The target is the response regulator receiver protein from Rhodobacterales.

Target sequence: MALTKIYAIDDDMLDRKMLQRVVERSGKVNSLELYSYAESAIEELERCDRLPELILLDINMPRMNGFEFLEIVDEKLSQAQPPVKVALLTTSSNPADARKAESFASVGWFLSKPLGRDMLDQLVSEFS

Starting minibinder sequence: MPARRRRLSPETRRLLRESFRITERYAERNGPASGREAMDQLLADGVPLIDPEEKLDYSEEEWDEILDIMAEVYYERERQ

Backbone model:
């Protein structure tokens, strides 16, 4: 099973490199688009012809954090055909963050960084 | 490219591991938004850390080693 397109939004170069390595080694994603800033991903979502199937979204980012990103795009993502799903990524489990994540219809997962191969495989399997 | 593959020295590996550990503990304690932000703050405070982003000419093999070290530190944290 393979996803056609995913986005990853994370301001940390090392985390992006780790994610890129995990995704590439999986062979289960045809296209990965990496964004350092949430605003850049919003611009692409607004102009692209084809939405991603999954967005891997870091919570803690400068300027616009992951929750602020979702406040802007959640309705668009959840109402898309097919819906765009979001997996939120964090370095620590904060119960308040977990509760806030539940308020967004597009969010299907709240996960710890780094995203490992087994978790990526599980995420991909849920799209079949 | 040289015929020999470049690898991180044992000293560099040790310093990277320690740097990732210090950064992780700082983020856990103080709640900075990201690992990048924690590293930047610690460097600004004068903590002697190795920042892999300051040297962009690592080989592919060296980057794999850096990423392996980072993953090892993250898994250590999850076990505690």
């Amino acid at each position: 099973m393979a996803l056609t397109k995913i986005y990853a939004i994370d301001d940390d170069m090392l985390d992006r490199k780790m994610l890129q390595r995990v995704v590439e080694r999986s062979g289960k994603v045809n296209s990965l688009e990496l964004y350092s800033y949430a605003e850049s991903a919003i611009e692409e979502l607004e102009r692209c012809d084809r939405l991603p199937e999954l967005i891997l979204l870091d919570i803690n980012m400068p300027r616009m954090n992951g929750f602020e990103f979702l406040e802007i795009v959640d309705e668009k993502l959840s109402q898309a055909q097919p819906p765009v799903k979001v997996a939120l990524l964090t370095t620590s489990s904060n119960p308040a963050d977990a509760r806030k994540a539940e308020s967004f219809a597009s969010v299907g997962w709240f996960l710890s960084k780094p995203l490992g191969r087994d978790m990526l495989d599980q995420l991909v399997s849920e799209f079949s | 490219m040289p015929a020999r593959r470049r690898r991180l020295s044992p000293e560099t590996r040790r310093l990277l591991r320690e740097s990732f550990r210090i950064t992780e503990r700082y983020a856990e304690r103080n709640g900075p938004a990201s690992g990048r932000e924690a590293m930047d703050q610690l460097l600004a405070d004068g903590v002697p850390l190795i920042d892999p982003e300051e040297k962009l000419d690592y080989s592919e093999e060296e980057w794999d080693e850096i990423l392996d070290i980072m993953a090892e530190v993250y898994y250590e944290r999850e076990r505690q």

All structures here are computed, and each gain or loss in binding is a prediction that no experiment has checked.

## Candidate 1: L67Q/Y74F

The calculation strongly disfavors L67Q/Y74F, a pair of substitutions in the binder's third helix. In the starting design, Leu67 lies against the target's Lys17, Met18 and Arg21, while Tyr74 hydrogen-bonds to target Asp15 and touches Pro114. The variant cannot be placed reliably on the target. Glutamine makes a hydrophobic contact polar and phenylalanine lacks the hydrogen-bonding hydroxyl, so either could be responsible. The starting design remains the current lead.

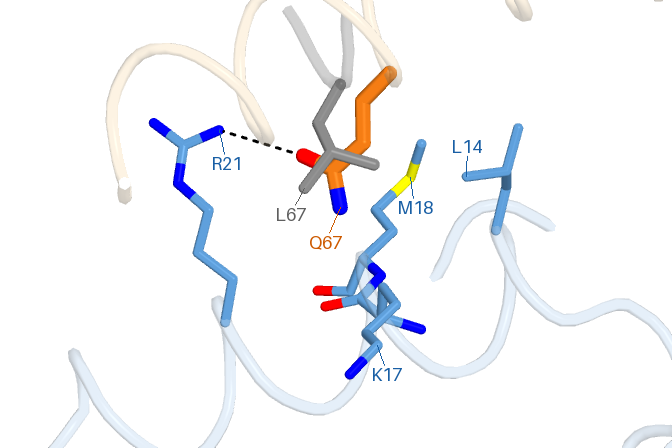
L67Q is shown with the old side chain in gray, the new one in orange, and target Leu14, Lys17, Met18 and Arg21 in blue. Here and below, any dashes link polar atoms that lie close in one sampled model; the discussion ignores those that don't recur across predictions.

## Candidate 2: E53T

E53T, in a binder loop, is predicted to be strongly beneficial. Glu53 touches the target's Met13 but brings a negative charge close to its Asp12. Threonine keeps the Met13 contact and adds Leu14, and binder Met70, Tyr74 and Tyr75 gain contacts with target Asp15, Thr91 and Pro114, respectively. A small, uncharged side chain probably relieves repulsion while fitting this hydrophobic patch. This becomes the current lead.

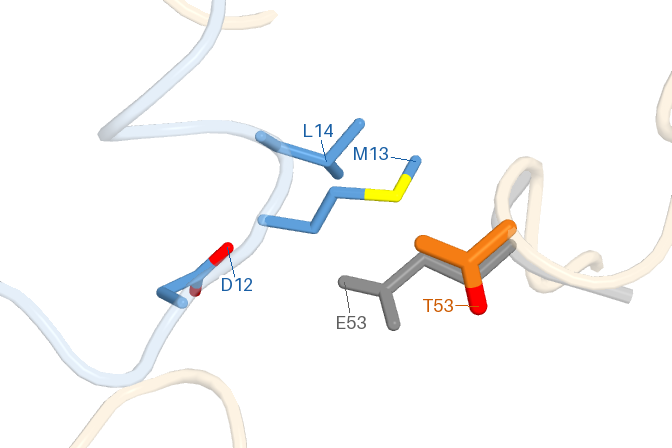
E53T is shown beside target Asp12, Met13 and Leu14.

## Candidate 3: E24R/E37R

E24R/E37R, in the first and second helices, is disfavored. Glu24 only grazes the target's Thr91, and Arg24 finds no lasting partner. Glu37 rests against target Pro62, whereas Arg37 also forms a salt bridge with Asp11, hydrogen-bonds to the Asn60 backbone and touches Met61. Meanwhile, binder Met70 and Tyr74 lose their contacts with target Asp15, and Tyr74 leaves Thr91. These distant losses may outweigh the local gains, and the pair is dropped.

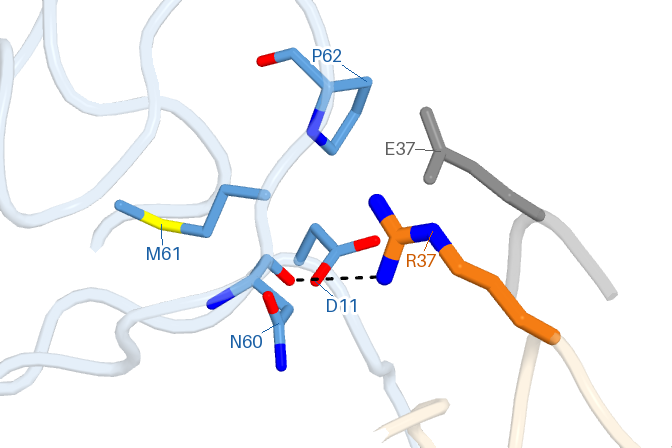
E37R is shown with target Asp11, Asn60, Met61 and Pro62.

## Candidate 4: P32Y/S34L

The loop substitutions P32Y/S34L are predicted to be deleterious. Pro32 brushes the target's Asn60, while Tyr32 makes no steady contact. Ser34 hydrogen-bonds to target Asp11, which leucine's side chain cannot do, and Leu34 meets Thr91 instead. Binder Met70 also loses target Asp15 and Met18, and the hydrogen bond to Asp15 passes from binder Tyr74 to Tyr75. The rearranged interface appears to fit less well, so the current lead stands.

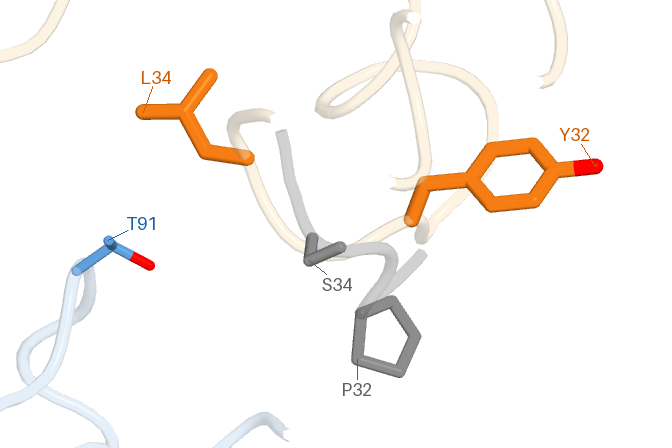
S34L and P32Y are shown with target Thr91, the old binder laid onto the new pose.

## Candidate 5: Y75K/E78R

Y75K/E78R, near the end of the third helix, is favored by the calculation. Lys75 retains the tyrosine's contact with the target's Pro114. Glu78 hardly reaches target Ser112, but the longer Arg78 donates a hydrogen bond to the Lys113 backbone. Binder Ala71 and Tyr74 also gain contacts with target Pro114 and Asp15, respectively. The backbone bond is a plausible source of improvement, although neither substitution is tested alone. Both are carried forward.

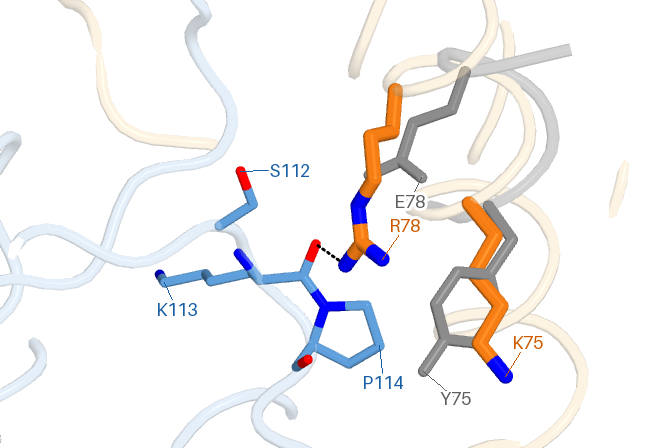
E78R and Y75K are shown beside target Ser112, Lys113 and Pro114.

## Candidate 6: P32L/K75E

Combining P32L in the loop with K75E in the third helix is predicted to be deleterious. Leu32 gives up the proline's faint contact with the target's Asn60, and Glu75 only skims target Pro114. Glutamate has a shorter hydrocarbon stretch than lysine or tyrosine and may cover the proline ring less well, though replacing Pro32 could also alter the binder's loop. Neither substitution is kept.

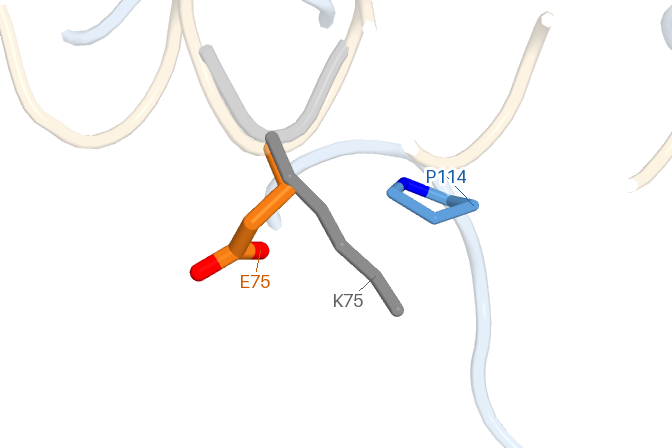
K75E is shown next to target Pro114.

## Candidate 7: Y74S

On its own, Y74S in the third helix is strongly disfavored. In the current lead, Tyr74 hydrogen-bonds to the target's Asp15 and nestles among Met18, Thr91, Lys113 and Pro114. With serine, the modelled complex has no trustworthy arrangement. Serine has a hydroxyl, but presumably lacks both the reach to deliver it and the bulk to fill the site. Tyr74 stays.

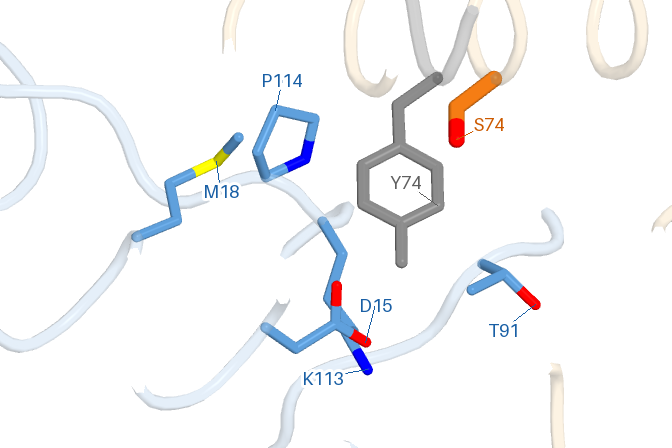
Y74S is shown among target Asp15, Met18, Thr91, Lys113 and Pro114.

## Candidate 8: D45R/K75E

The calculation disfavors D45R/K75E. Position 45, in the second helix, has no persistent target contact as either aspartate or arginine, and Glu75 loses the lysine's hold on target Pro114. Binder Pro32 settles against target Asn60, but Ser34 and Arg36 lose their hydrogen bonds to target Asp11 and Asp12. A second setback involving K75E casts suspicion on glutamate here without isolating its effect. The current lead is unchanged.

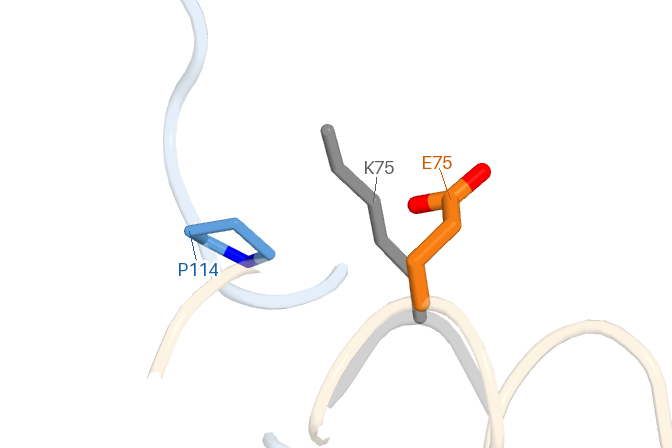
K75E is shown with target Pro114.

## Candidate 9: D64N

D64N, in the third helix, is predicted to be strongly deleterious. Asp64 forms salt bridges with the target's Arg21 and Arg25, whereas Asn64 keeps only a hydrogen bond to Arg21. Contacts also disappear elsewhere, including the backbone hydrogen bond between binder Arg36 and target Asp12. Because asparagine is nearly the same size as aspartate, the result points to the negative charge as the important feature. Asp64 is retained.

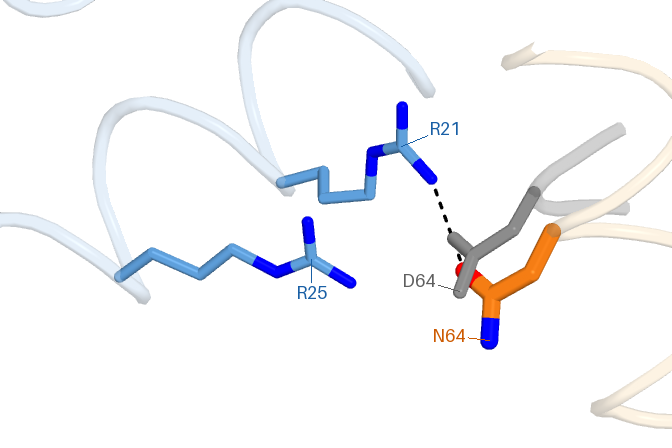
D64N is shown facing target Arg21 and Arg25.

## Candidate 10: W63L

The neighboring substitution W63L is strongly disfavored by the calculation. Trp63 spreads across the target's Met13, Leu14 and Lys17, but Leu63 makes only glancing contact with Met18, Val22 and Arg25. The whole binder shifts, gaining a salt bridge from its Glu60 to target Arg25 while losing the hydrogen bonds to target Asp11 and Asp12. The broad indole ring seems to fix the binder's position in a way that leucine cannot. The substitution is discarded.

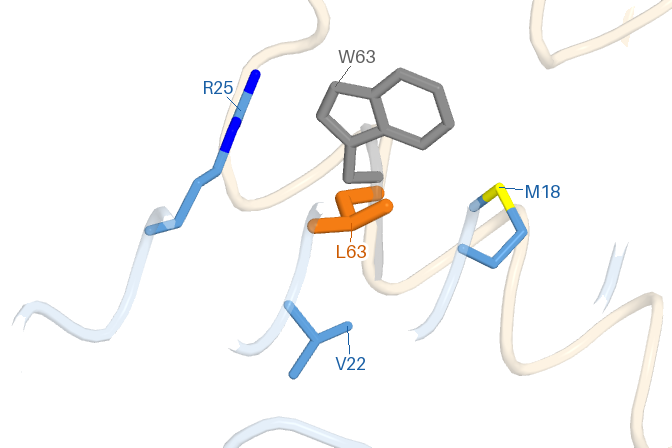
W63L is shown with target Met18, Val22 and Arg25, the old binder laid onto the new pose.

## Candidate 11: M39R

M39R, in the second helix, is predicted to be beneficial. Met39 has no stable partner on the target, while Arg39 reaches its Asp12 and forms a salt bridge. A long, positive side chain suits this acidic loop, and the new pairing apparently outweighs the loss of binder Arg77's contacts with target Thr91. The candidate becomes the current lead.

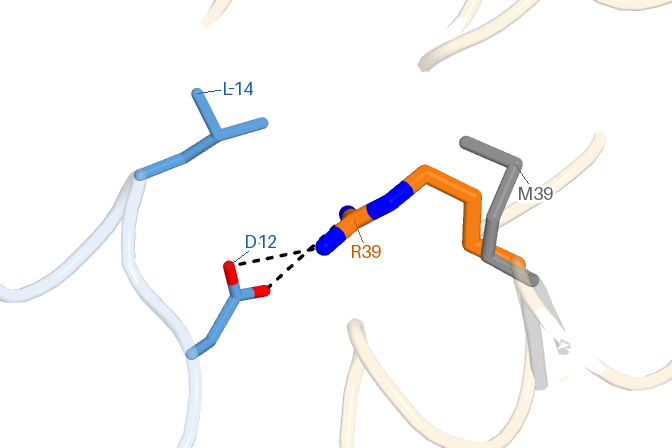
M39R is shown near target Asp12 and Leu14.

## Candidate 12: F20L

The calculation strongly disfavors F20L in the first helix. Phe20 presses against the target's Leu14, which the smaller Leu20 scarcely reaches. The third helix also rearranges its contacts: binder Trp63 loses target Met13 and gains Arg21, and binder Leu67 leaves target Lys17. The aromatic ring may both cover Leu14 and support the surrounding binder residues. Phe20 stays in the current lead.

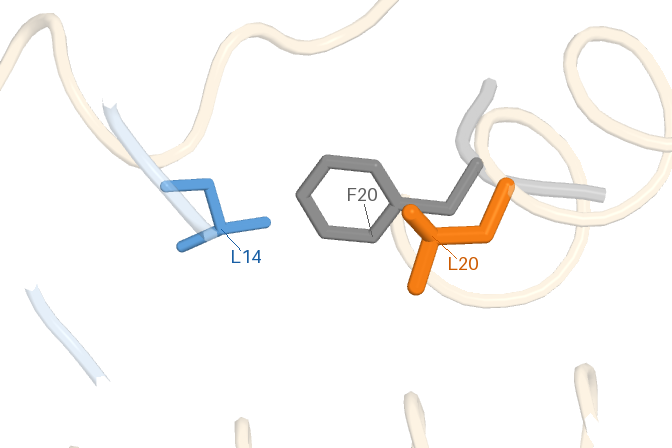
F20L is shown beside target Leu14.

## Candidate 13: T53F

Back in the loop, T53F is predicted to be deleterious. Phenylalanine touches the target's Met13 and Leu14 just as threonine does, but binder Trp63 loses its contact with Met13. The larger ring may crowd a patch that the tryptophan already uses, so extra hydrophobic bulk brings no predicted benefit here. Thr53 is kept.

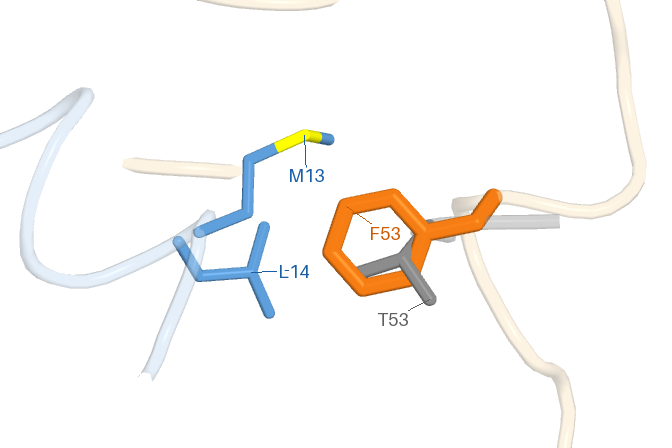
T53F is shown against target Met13 and Leu14.

## Candidate 14: E37I/T53E

E37I/T53E is predicted to be roughly neutral. In the second helix, Ile37 preserves the glutamate's contact with the target's Pro62. The restored Glu53 again sits near the like charge of target Asp12 and loses Leu14. Binder Arg39 picks up Leu14, while Arg78 loses a hydrogen bond to the target's Pro114 backbone.

Why does reversing a strongly favored substitution cost so little? Arg39, absent from candidate 2, may now offset the repulsion, or Ile37 may compensate; the contacts do not settle the matter. The current lead remains candidate 11.

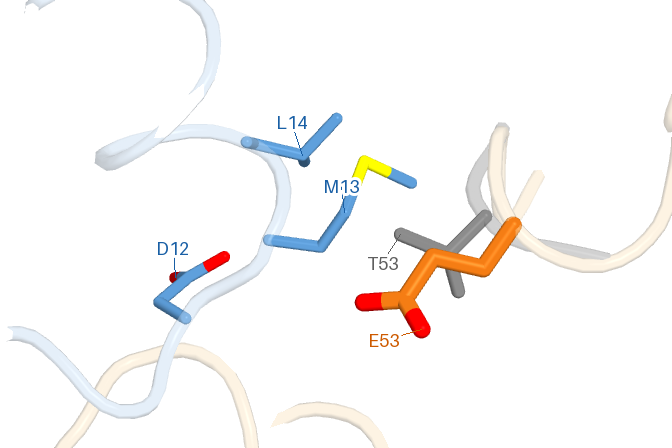
T53E is shown with target Asp12, Met13 and Leu14.

## Candidate 15: Y74R

Y74R is strongly disfavored. Arginine turns the tyrosine's hydrogen bond with the target's Asp15 into a salt bridge and still touches Pro114, but loses Met18, Thr91 and Lys113. Binder Ser34 also releases target Asp11, and binder Arg36 trades its backbone hydrogen bond and packing with target Asp12 for a salt bridge. Together with the serine result, this suggests that charge pairing cannot replace the ring's close fit. The substitution is not adopted.

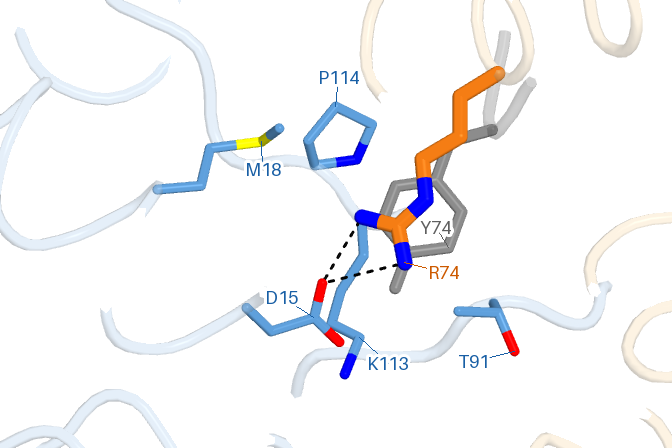
Y74R is shown among target Asp15, Met18, Thr91, Lys113 and Pro114.

## Candidate 16: L67N

L67N is predicted to be strongly deleterious. Leu67 contacts the target's Met18 along with Lys17 and Arg21, whose long side chains offer hydrocarbon surface below their charged tips. Asn67 retains only Met18. Binder Asp68 loses its salt bridge to target Arg21, which pairs with binder Glu60 instead. A polar amide appears poorly suited to this site, consistent with the glutamine in candidate 1. Leu67 remains.

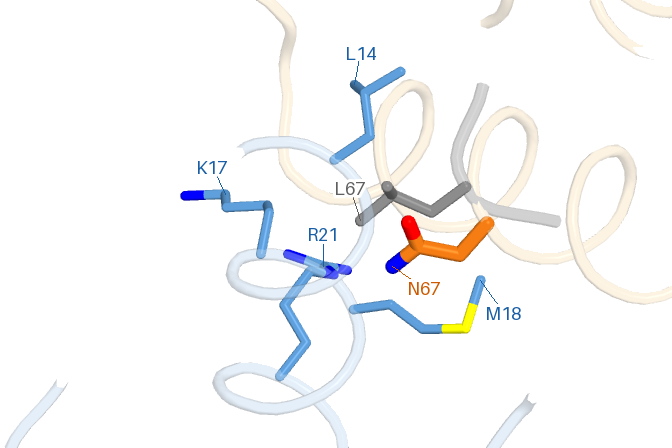
L67N is shown with target Leu14, Lys17, Met18 and Arg21.

## Candidate 17: R36E/E37L

The calculation strongly disfavors R36E/E37L in the second helix. Arg36 lies along the target's Asp11 and Asp12, with a backbone hydrogen bond to the latter. Glu36 hydrogen-bonds to the target's Met13 backbone instead and places a negative charge near Asp12, while Leu37 loses contact with target Pro62. Repulsion is a likely contributor, but the two effects cannot be separated. The pair is dropped.

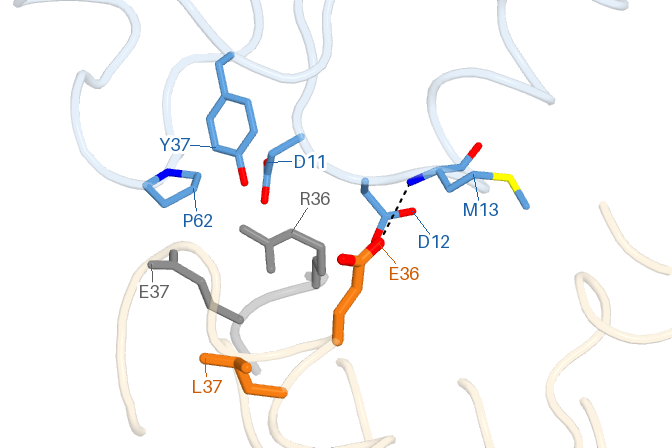
R36E and E37L are shown with target Asp11, Asp12, Met13, Tyr37 and Pro62.

## What the predictions favor

The best design is candidate 11, which carries M39R/E53T/Y75K/E78R. It is strongly favored over the starting design, and its interface is modelled with confidence.

Final sequence: MPARRRRLSPETRRLLRESFRITERYAERNGPASGREARDQLLADGVPLIDPTEKLDYSEEEWDEILDIMAEVYKERRRQ

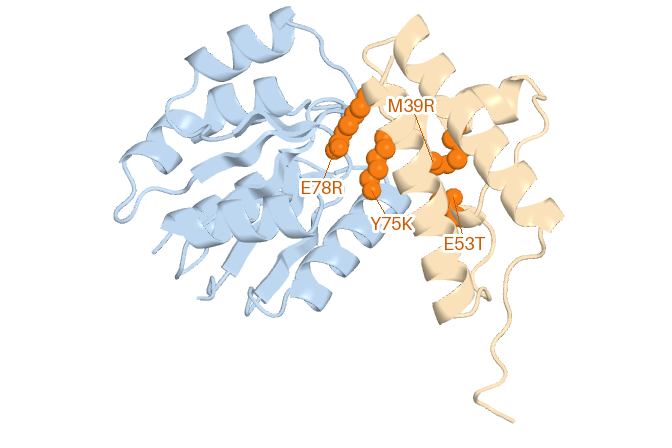
The final complex is shown with the target in pale blue, the binder in pale orange, and side chains that differ from the start as orange spheres.

The predictions favor a hydrophobic center over the target helix bearing Met13, Leu14, Lys17 and Met18. The binder covers it with large aromatic rings at Phe20 and Trp63, a nonpolar Leu67, and a small, uncharged Thr53. Binder Tyr74 links this center to target Thr91, Lys113 and Pro114, using its ring for packing and its hydroxyl to reach Asp15.

Around the center, they favor complementary charges and hydrogen bonds. The target's Arg21 and Arg25 call for acidic partners, above all binder Asp64, with Asp68 assisting at Arg21. Its acidic Asp11 and Asp12 are met by binder Ser34, Arg36 and Arg39. At the far end, binder Lys75 and Arg78, favored as a pair, cover target Pro114 and bond to the backbone from Ser112 to Pro114.

The calculations argue against shrinking the binder's aromatic anchors, making position 67 polar, neutralizing Asp64 or putting a bulky ring at position 53. With less certainty, they discourage glutamate at position 75 and acidic side chains near target Asp12. A new salt bridge is favored where it recruits an idle position, as Arg39 does, but not where it displaces the packing and hydrogen bonds that already hold the modelled interface together.